Designing a helical minibinder against a response regulator receiver domain

A binder at this site had to cover a patch of nonpolar side chains, including leucine, methionine, isoleucine and phenylalanine, while accommodating the glutamates and lysine scattered around it. The target was the receiver domain of a signal transduction response regulator from Desulfobacterales.

Target sequence: MKKNKLRFLIVEDDEMIRIIHKDFLEELFPKCEIFEAENAAQGICQYFECSPNVILLDMMMPLMGGETFLDILEEGYSKKVLKYKPKIIVVTAIKDVKELMNIGKRFAVEAVISKPLVQSQLKALLEDWIE

Starting binder: MSEEEKYEKAVEELREELEELREEAKELLKEAREEGNEAKRELVNEYLQMLDAFDELRRYARGESDNLVAKIRKAFKTARKNFDKLVEKFKAAQ

Co-folded model of the target and the binder:
């Protein structure tokens, strides 16, 4: 039985949060590849370059937010530029329930988690990928 | 003008616009360094990194529909507008 190698992309402008999320993923998936982006435009570039399976996406970033990231990925997928649909886990400080529900309906979004992200939440969401 | 010529023109216009803004941002970075304004310096550096990422995105848009190029340009315009607002906050604080 063969499993695809896990490739994660973390799109988050706060360096300390990126480090924390990376540590969670390395503990859960010791053999994974982890790519990072500090803004949405870099995130899109990393997606094209590295073809990640799972994306941890912050919706609230300076200059350009996660909504724009999702818009461009959705267009790229619809035009066959992106050949597969990643799993996107949104991790955000947004508190408004209606806004969070709308985010959950966006292209490729599998889950919406309020900051701070706890490792057990990632474990539960990704348990089918653990071993 | 053919669809292919319209596409190539749009991509080239984006490249030219990004280069001009990169040069302007480099001047703002020099100003921030001379002022000793670390927060402004960090903002301008982030903007420069974003401009570089947008420039690379046009590589992936090659051979794409005008819709993808238009979405990239719209995202860029939004980022530029947000940057201008944040820079104005530093000017207002002086």
């Amino acid at each position: 039985m063969k499993k695809n190698k896990l490739r994660f992309l973390i799109v988050e402008d706060d360096e300390m949060i990126r480090i924390i999320h990376k540590d969670f993923l390395e503990e859960l998936f010791p053999k994974c590849e982890i790519f990072e982006a500090e803004n949405a435009a870099q995130g899109i570039c990393q997606y094209f370059e590295c073809s990640p399976n799972v994306i941890l996406l912050d919706m609230m970033m300076p200059l350009m937010g996660g909504e724009t990231f999702l818009d461009i990925l959705e267009e790229g997928y619809s035009k066959k530029v992106l050949k597969y649909k990643p799993k996107i886990i949104v991790v955000t400080a947004i508190k408004d329930v209606k806004e969070l529900m709308n985010i959950g309906k966006r292209f490729a979004v599998e889950a919406v988690i309020s900051k701070p992200l706890v490792q057990s939440q990632l474990k539960a969401l990704l348990e089918d990928w653990i071993e | 003008m053919s669809e292919e010529e319209k596409y190539e023109k749009a991509v080239e216009e984006l490249r030219e616009e990004l280069e001009e803004l990169r040069e302007e941002a480099k001047e703002l970075l020099k100003e921030a360094r001379e002022e000793g304004n670390e927060a402004k310096r960090e903002l301008v550096n982030e903007y420069l990194q974003m401009l570089d990422a947008f420039d690379e995105l046009r590589r992936y848009a090659r051979g794409e529909s005008d819709n993808l190029v238009a979405k990239i340009r719209k995202a860029f315009k939004t980022a530029r507008k947000n940057f201008d607002k944040l820079v104005e906050k530093f000017k207002a604080a002086q």

The binder met the target with its second and third helices. All structures and outcomes here were computed, with the effect of each change inferred from a prediction of the interface and never measured. Each step was made on, and compared with, the current lead, meaning the best design up to that point. Changes always refer to binder residues.

The first step was E56R, in the second helix. The glutamate rested against the target's C45, close to the like charge of its E49. The change was expected to help and was carried forward. Arginine kept the C45 contact and formed a salt bridge with E49, so the gain probably came from turning a repulsion into an attraction. The binder's L57 also reached the target's A41.

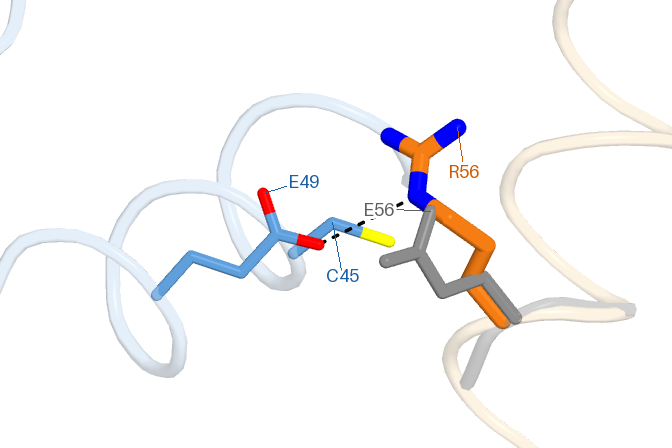
E56R beside the target's C45 and E49, with the old side chain in gray, the new one in orange and target residues in blue. Each close-up shows one of several predicted models, with close polar atoms joined by dashes; only those that persist from model to model count as bonds in the text.

A79T, in the third helix, replaced an alanine that only grazed the target's L63 and M64. The prediction was essentially unchanged, and the current lead stayed. Threonine brushed the same residues just as lightly, suggesting room for a small branch but little to gain from it.

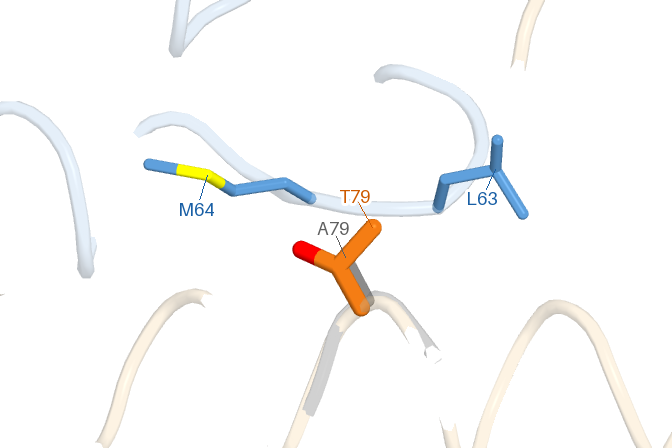
A79T with the target's L63 and M64.

R56N came together with L86I. The arginine lay on the target's C45 and paired with its E49, while the leucine, in the third helix, skimmed its L63. Together they were expected to hurt. Isoleucine stayed marginal, and the short, neutral asparagine lost the salt bridge and most of its hold on C45, which seemed the likelier cause.

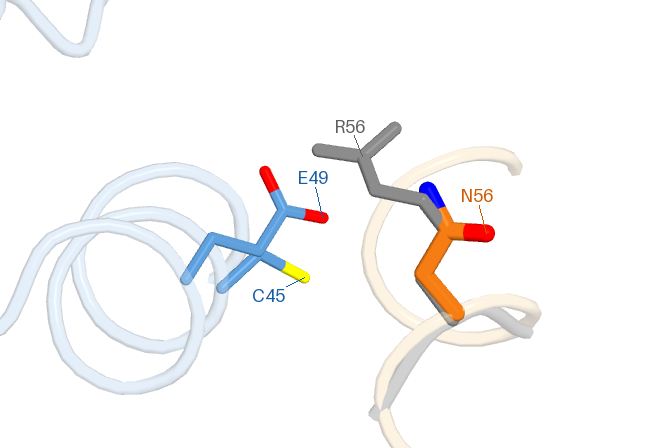
R56N with the target's C45 and E49.

The next step combined Y60L and F83G. The tyrosine, in the second helix, touched the target's C45, F48 and E49 and hydrogen-bonded to E49; the phenylalanine, in the third, lightly met its L63. This pair was expected to hurt, and the binder could no longer be placed reliably. Glycine may have weakened the helix and its packing, but the two effects could not be separated.

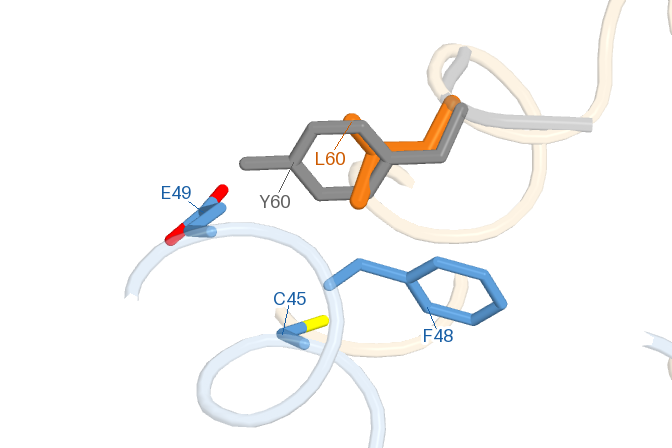
Y60L with the target's C45, F48 and E49.

E46Q and K71I altered opposite ends of the interface. The glutamate sat against the target's P62, and the lysine against its E75. The step was expected to help greatly, and both changes entered the current lead. Glutamine stayed on P62, while isoleucine touched the target's I72 as well as E75. Elsewhere, the binder's L43 met the target's L63, its L68 met F48, and its K74 formed a salt bridge with E75, although Y60 let go of E49 and L57 of A41. Added nonpolar contact plausibly explained the gain, but neither change was tested alone.

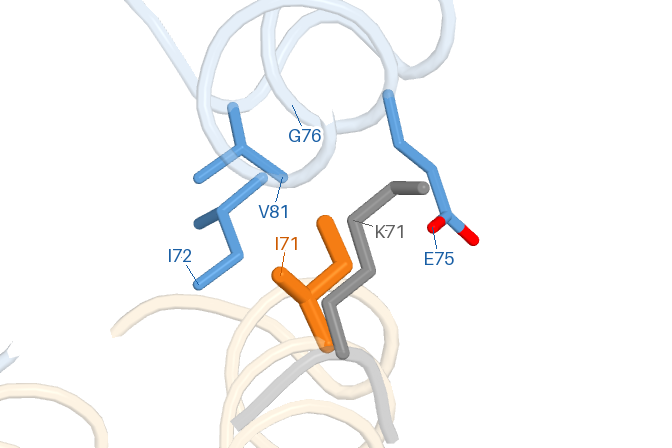
K71I with the target's I72, E75, G76 and V81, showing the old binder laid onto the new pose.

A75D and N82M both fell in the third helix. The alanine nestled against the target's I72, and the asparagine lay on its L63 and hydrogen-bonded to that residue's backbone. They were expected to hurt badly, and no dependable arrangement of the complex emerged. Aspartate would put a charge against a nonpolar side chain, and methionine could not make the asparagine's hydrogen bond; either might have been responsible.

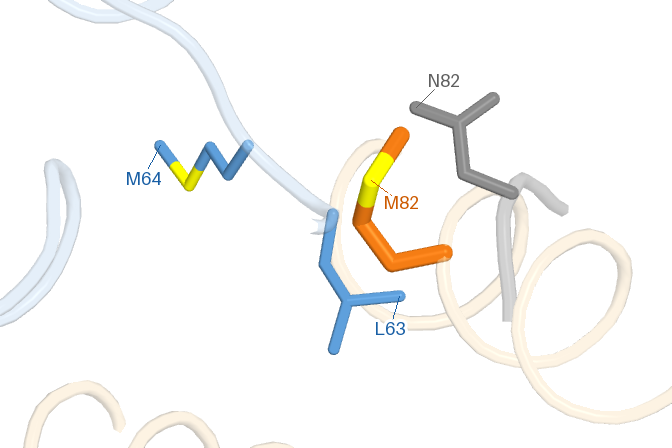
N82M with the target's L63 and M64.

In the second helix, Q49N shortened a glutamine that brushed the target's E38, N39 and Q42, and M50F replaced a methionine lying across its N39, L63 and M64. The combination was expected to hurt. Asparagine no longer reached Q42, while phenylalanine kept the methionine's partners and added A41. The rigid ring may have fitted poorly, though the contacts alone did not explain the loss.

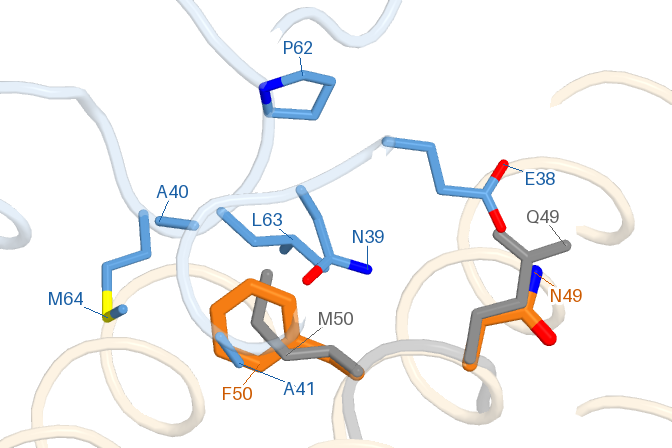
M50F and Q49N with target residues including E38, N39, A41, L63 and M64.

L57V trimmed a second-helix leucine that sat among the target's I44, C45 and F48. On its own, this change was expected to hurt. Valine still touched I44 and C45 but fell short of F48, suggesting that leucine's extra length was needed to fill this nonpolar spot.

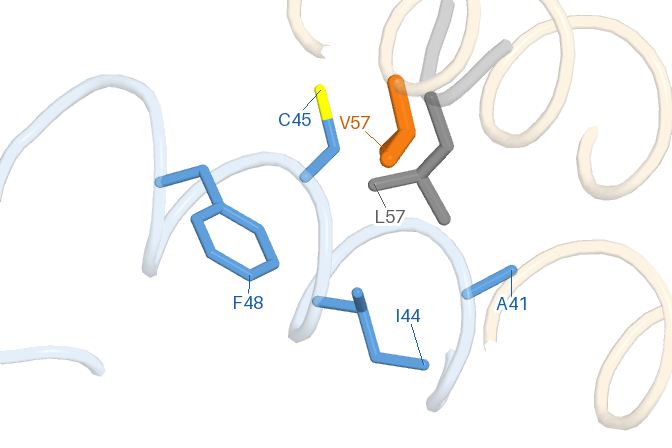
L57V with the target's A41, I44, C45 and F48.

A53V and A79Y enlarged two alanines, the first against the target's A41 and Q42 and the second against its M64. The pair was expected to hurt severely, leaving the binder's position uncertain. Crowding was a reasonable guess, since alanines often sit where surfaces approach closely. Position 79 had tolerated threonine, but tyrosine was much bulkier.

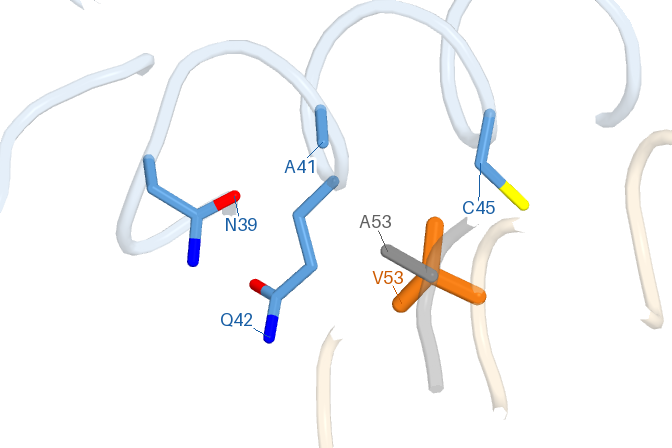
A53V with the target's N39, A41, Q42 and C45.

M50V was then paired with Y60E. The methionine spanned the target's N39, L63 and M64, and the tyrosine now leaned on its F48. These changes were expected to hurt a great deal. Valine retained only N39, and glutamate left F48 and placed a negative charge beside the target's E49. Lost packing and new repulsion could both have contributed.

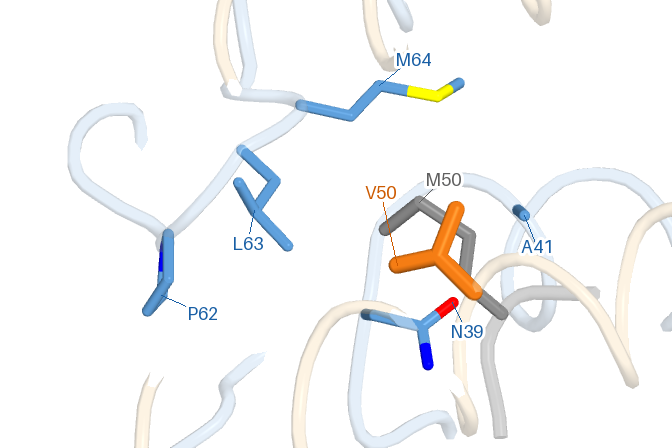
M50V with the target's N39, A41, P62, L63 and M64.

F54H and A79G changed two residues in contact with the target's M64; the phenylalanine, in the second helix, also covered its A41. The step was expected to hurt heavily. Histidine only grazed A41 and M64, glycine only grazed L63 and M64, and the binder's M50 came away from N39. A smaller, polar ring and a missing methyl group probably left this area poorly covered.

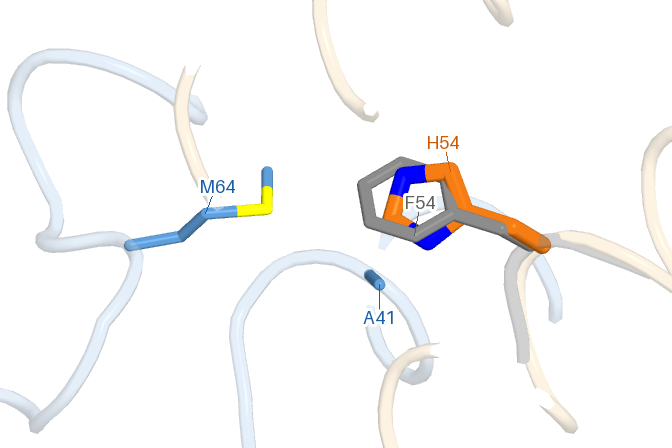
F54H with the target's A41 and M64.

Y60I returned to the tyrosine resting on the target's F48. This change was expected to help, and it joined the current lead. Isoleucine touched C45, F48 and E49, and the binder's R56 gained a hydrogen bond to the target's Q46. A compact nonpolar side chain apparently seated well here. The earlier leucine variant did not contradict this, since it had also carried F83G.

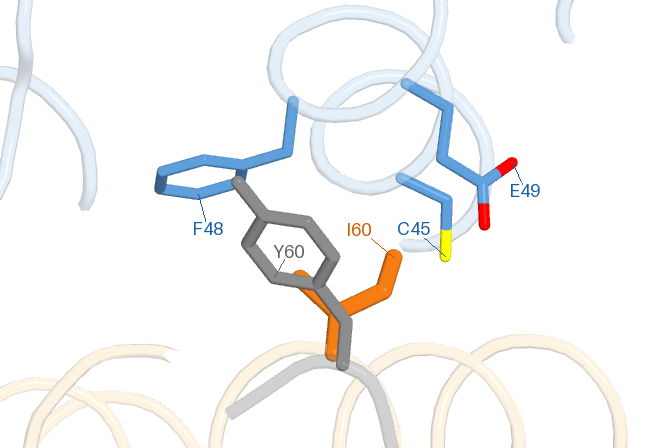
Y60I with the target's C45, F48 and E49.

E64W came with K74H. The glutamate, at the end of the second helix, made slight contact with the target's K83, and the lysine formed a salt bridge with its E75. Taken together, they were expected to hurt. Tryptophan reached the target's F48 and V81, but histidine made no lasting contact, and the binder's L68 and A75 lost F48 and I72, respectively. Those losses may have outweighed what the large ring added.

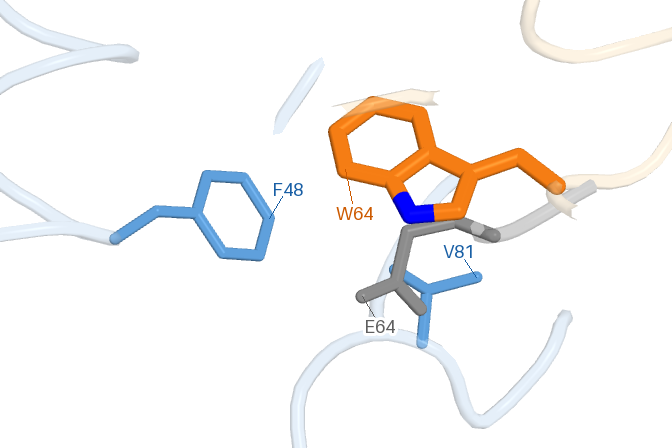
E64W with the target's F48 and V81, showing the old binder laid onto the new pose.

G63K and V69L, in the second and third helices, replaced residues with no persistent target contact. They were expected to help, and both were kept. Neither new side chain touched the target steadily, so the contacts offered no explanation. Lysine and leucine favor helices more than glycine and valine do, which might have steadied the binder.

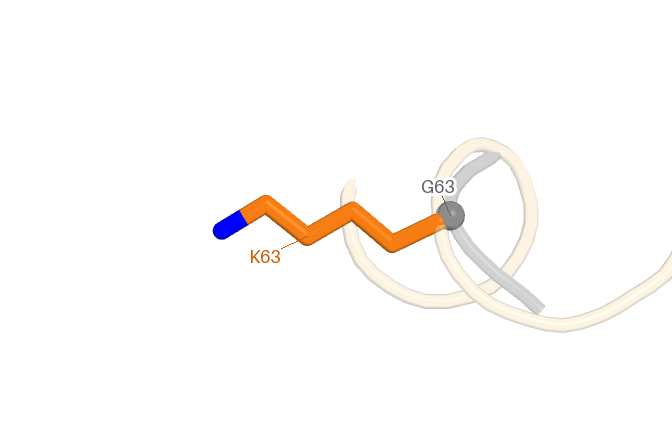
G63K, with no target residue close enough to be drawn.

M50L was combined with a repeat of A79T. The methionine lay over the target's N39, L63 and M64, and the alanine against M64. This step was expected to help, and the current lead took both changes. Leucine preserved the methionine's contacts, while threonine only skimmed L63 and M64. Since A79T alone had made no difference in an earlier design, the less flexible leucine was the likelier contributor, though it was never isolated.

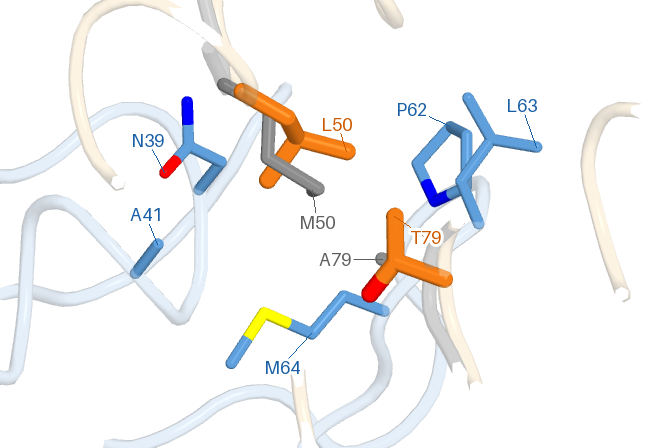
M50L and A79T with the target's N39, A41, P62, L63 and M64.

A61L enlarged a second-helix alanine that had no regular contact with the target. It was expected to hurt. Leucine made none either, but its neighbors shifted: the binder's L68 and I72 gained the target's G76 and I72, while its L57 lost A41, K74 lost the E75 salt bridge and A75 lost I72. The extra bulk may have disturbed how the binder's helices fitted together.

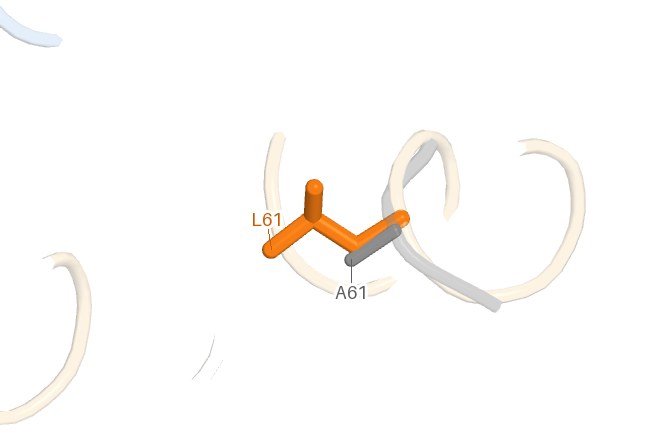
A61L, with no target residue near enough to be shown.

S65I altered a loop serine that brushed the target's V81, and I71A shortened the isoleucine lying on its I72 and E75. The pair was expected to hurt sharply. The new isoleucine found the target's F48, but alanine hardly reached I72 or E75. The binder's K74 and A75 lost their holds on that same stretch, despite gains by its Q49 and L68. This suggested, without isolating it, that I71 anchored the third helix.

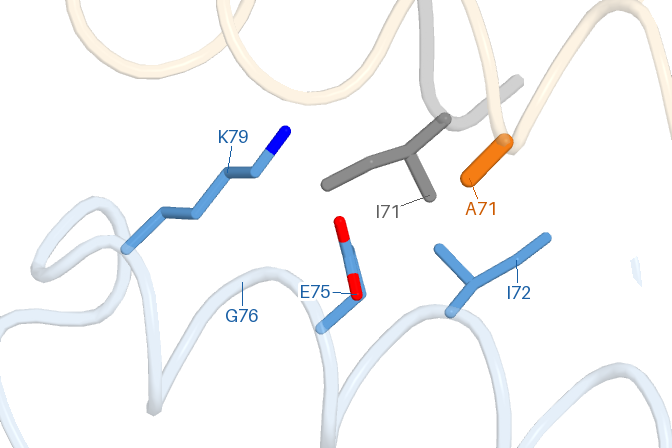
I71A with the target's I72, E75, G76 and K79.

N67E changed a third-helix asparagine that rested against the target's K79. It was expected neither to help nor to hurt, and was not adopted. Glutamate formed a salt bridge with K79, and the binder's T79 settled against the target's L63. An ion pair at the edge of the interface, competing with water, may have been worth little.

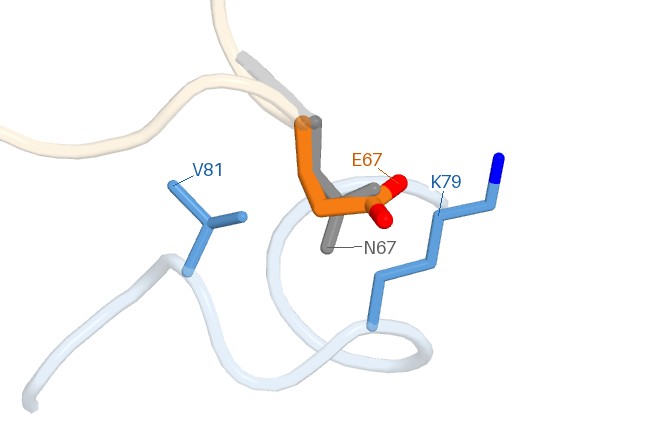
N67E with the target's K79 and V81.

T78K replaced a third-helix threonine with no consistent target contact. The expected effect was negligible, so the current lead stood. Lysine only brushed the target's T68, probably too lightly to matter, and the binder's T79 again met L63.

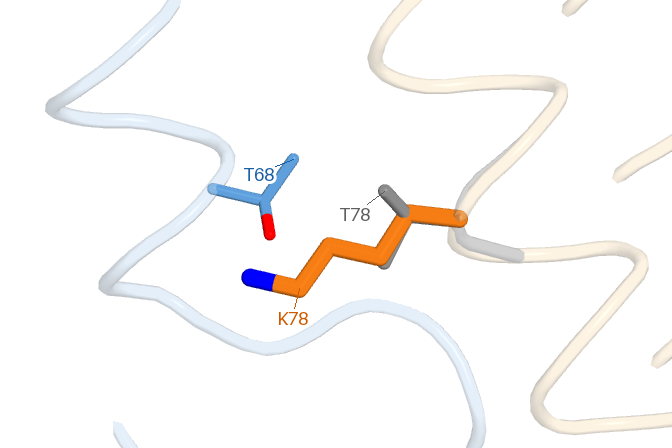
T78K with the target's T68.

The best design overall carried E46Q, M50L, E56R, Y60I, G63K, V69L, K71I and A79T. It was predicted to be far better than the starting binder, with a confidently modelled interface.

Final binder: MSEEEKYEKAVEELREELEELREEAKELLKEAREEGNEAKRELVNQYLQLLDAFDRLRRIARKESDNLLAIIRKAFKTTRKNFDKLVEKFKAAQ

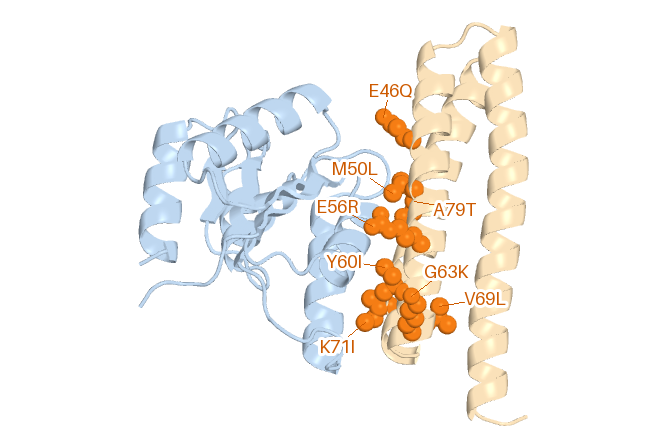
The whole final complex, with the target in pale blue, the binder in pale orange and side chains that differ from the start as orange spheres.

The predictions favored a well-fitted nonpolar center. On the binder's second helix, that meant leucine at 50 against the target's L63 and M64, phenylalanine at 54 over A41 and M64, leucine at 57 reaching I44 and C45, and isoleucine at 60 on C45 and F48. On the third helix, favored designs had isoleucine at 71 against the target's I72 and E75, with small residues at 75 and 79. Alanine also remained at 53 and 61.

Around that center, the predictions favored arginine at 56 paired with the target's E49. The best design also kept K74 paired with the target's E75 and N82 bonded to the backbone of its L63, though these were only changed alongside other residues. The predictions disfavored negative charge near the target's E49, shortening at binder position 57 and added bulk at 61. On the evidence of paired changes, they also disfavored smaller side chains at 50, 54 and 71, a charge at 75, and bulky ones at 53 or 79. Extra charged contacts from positions 67 and 78 brought no predicted benefit.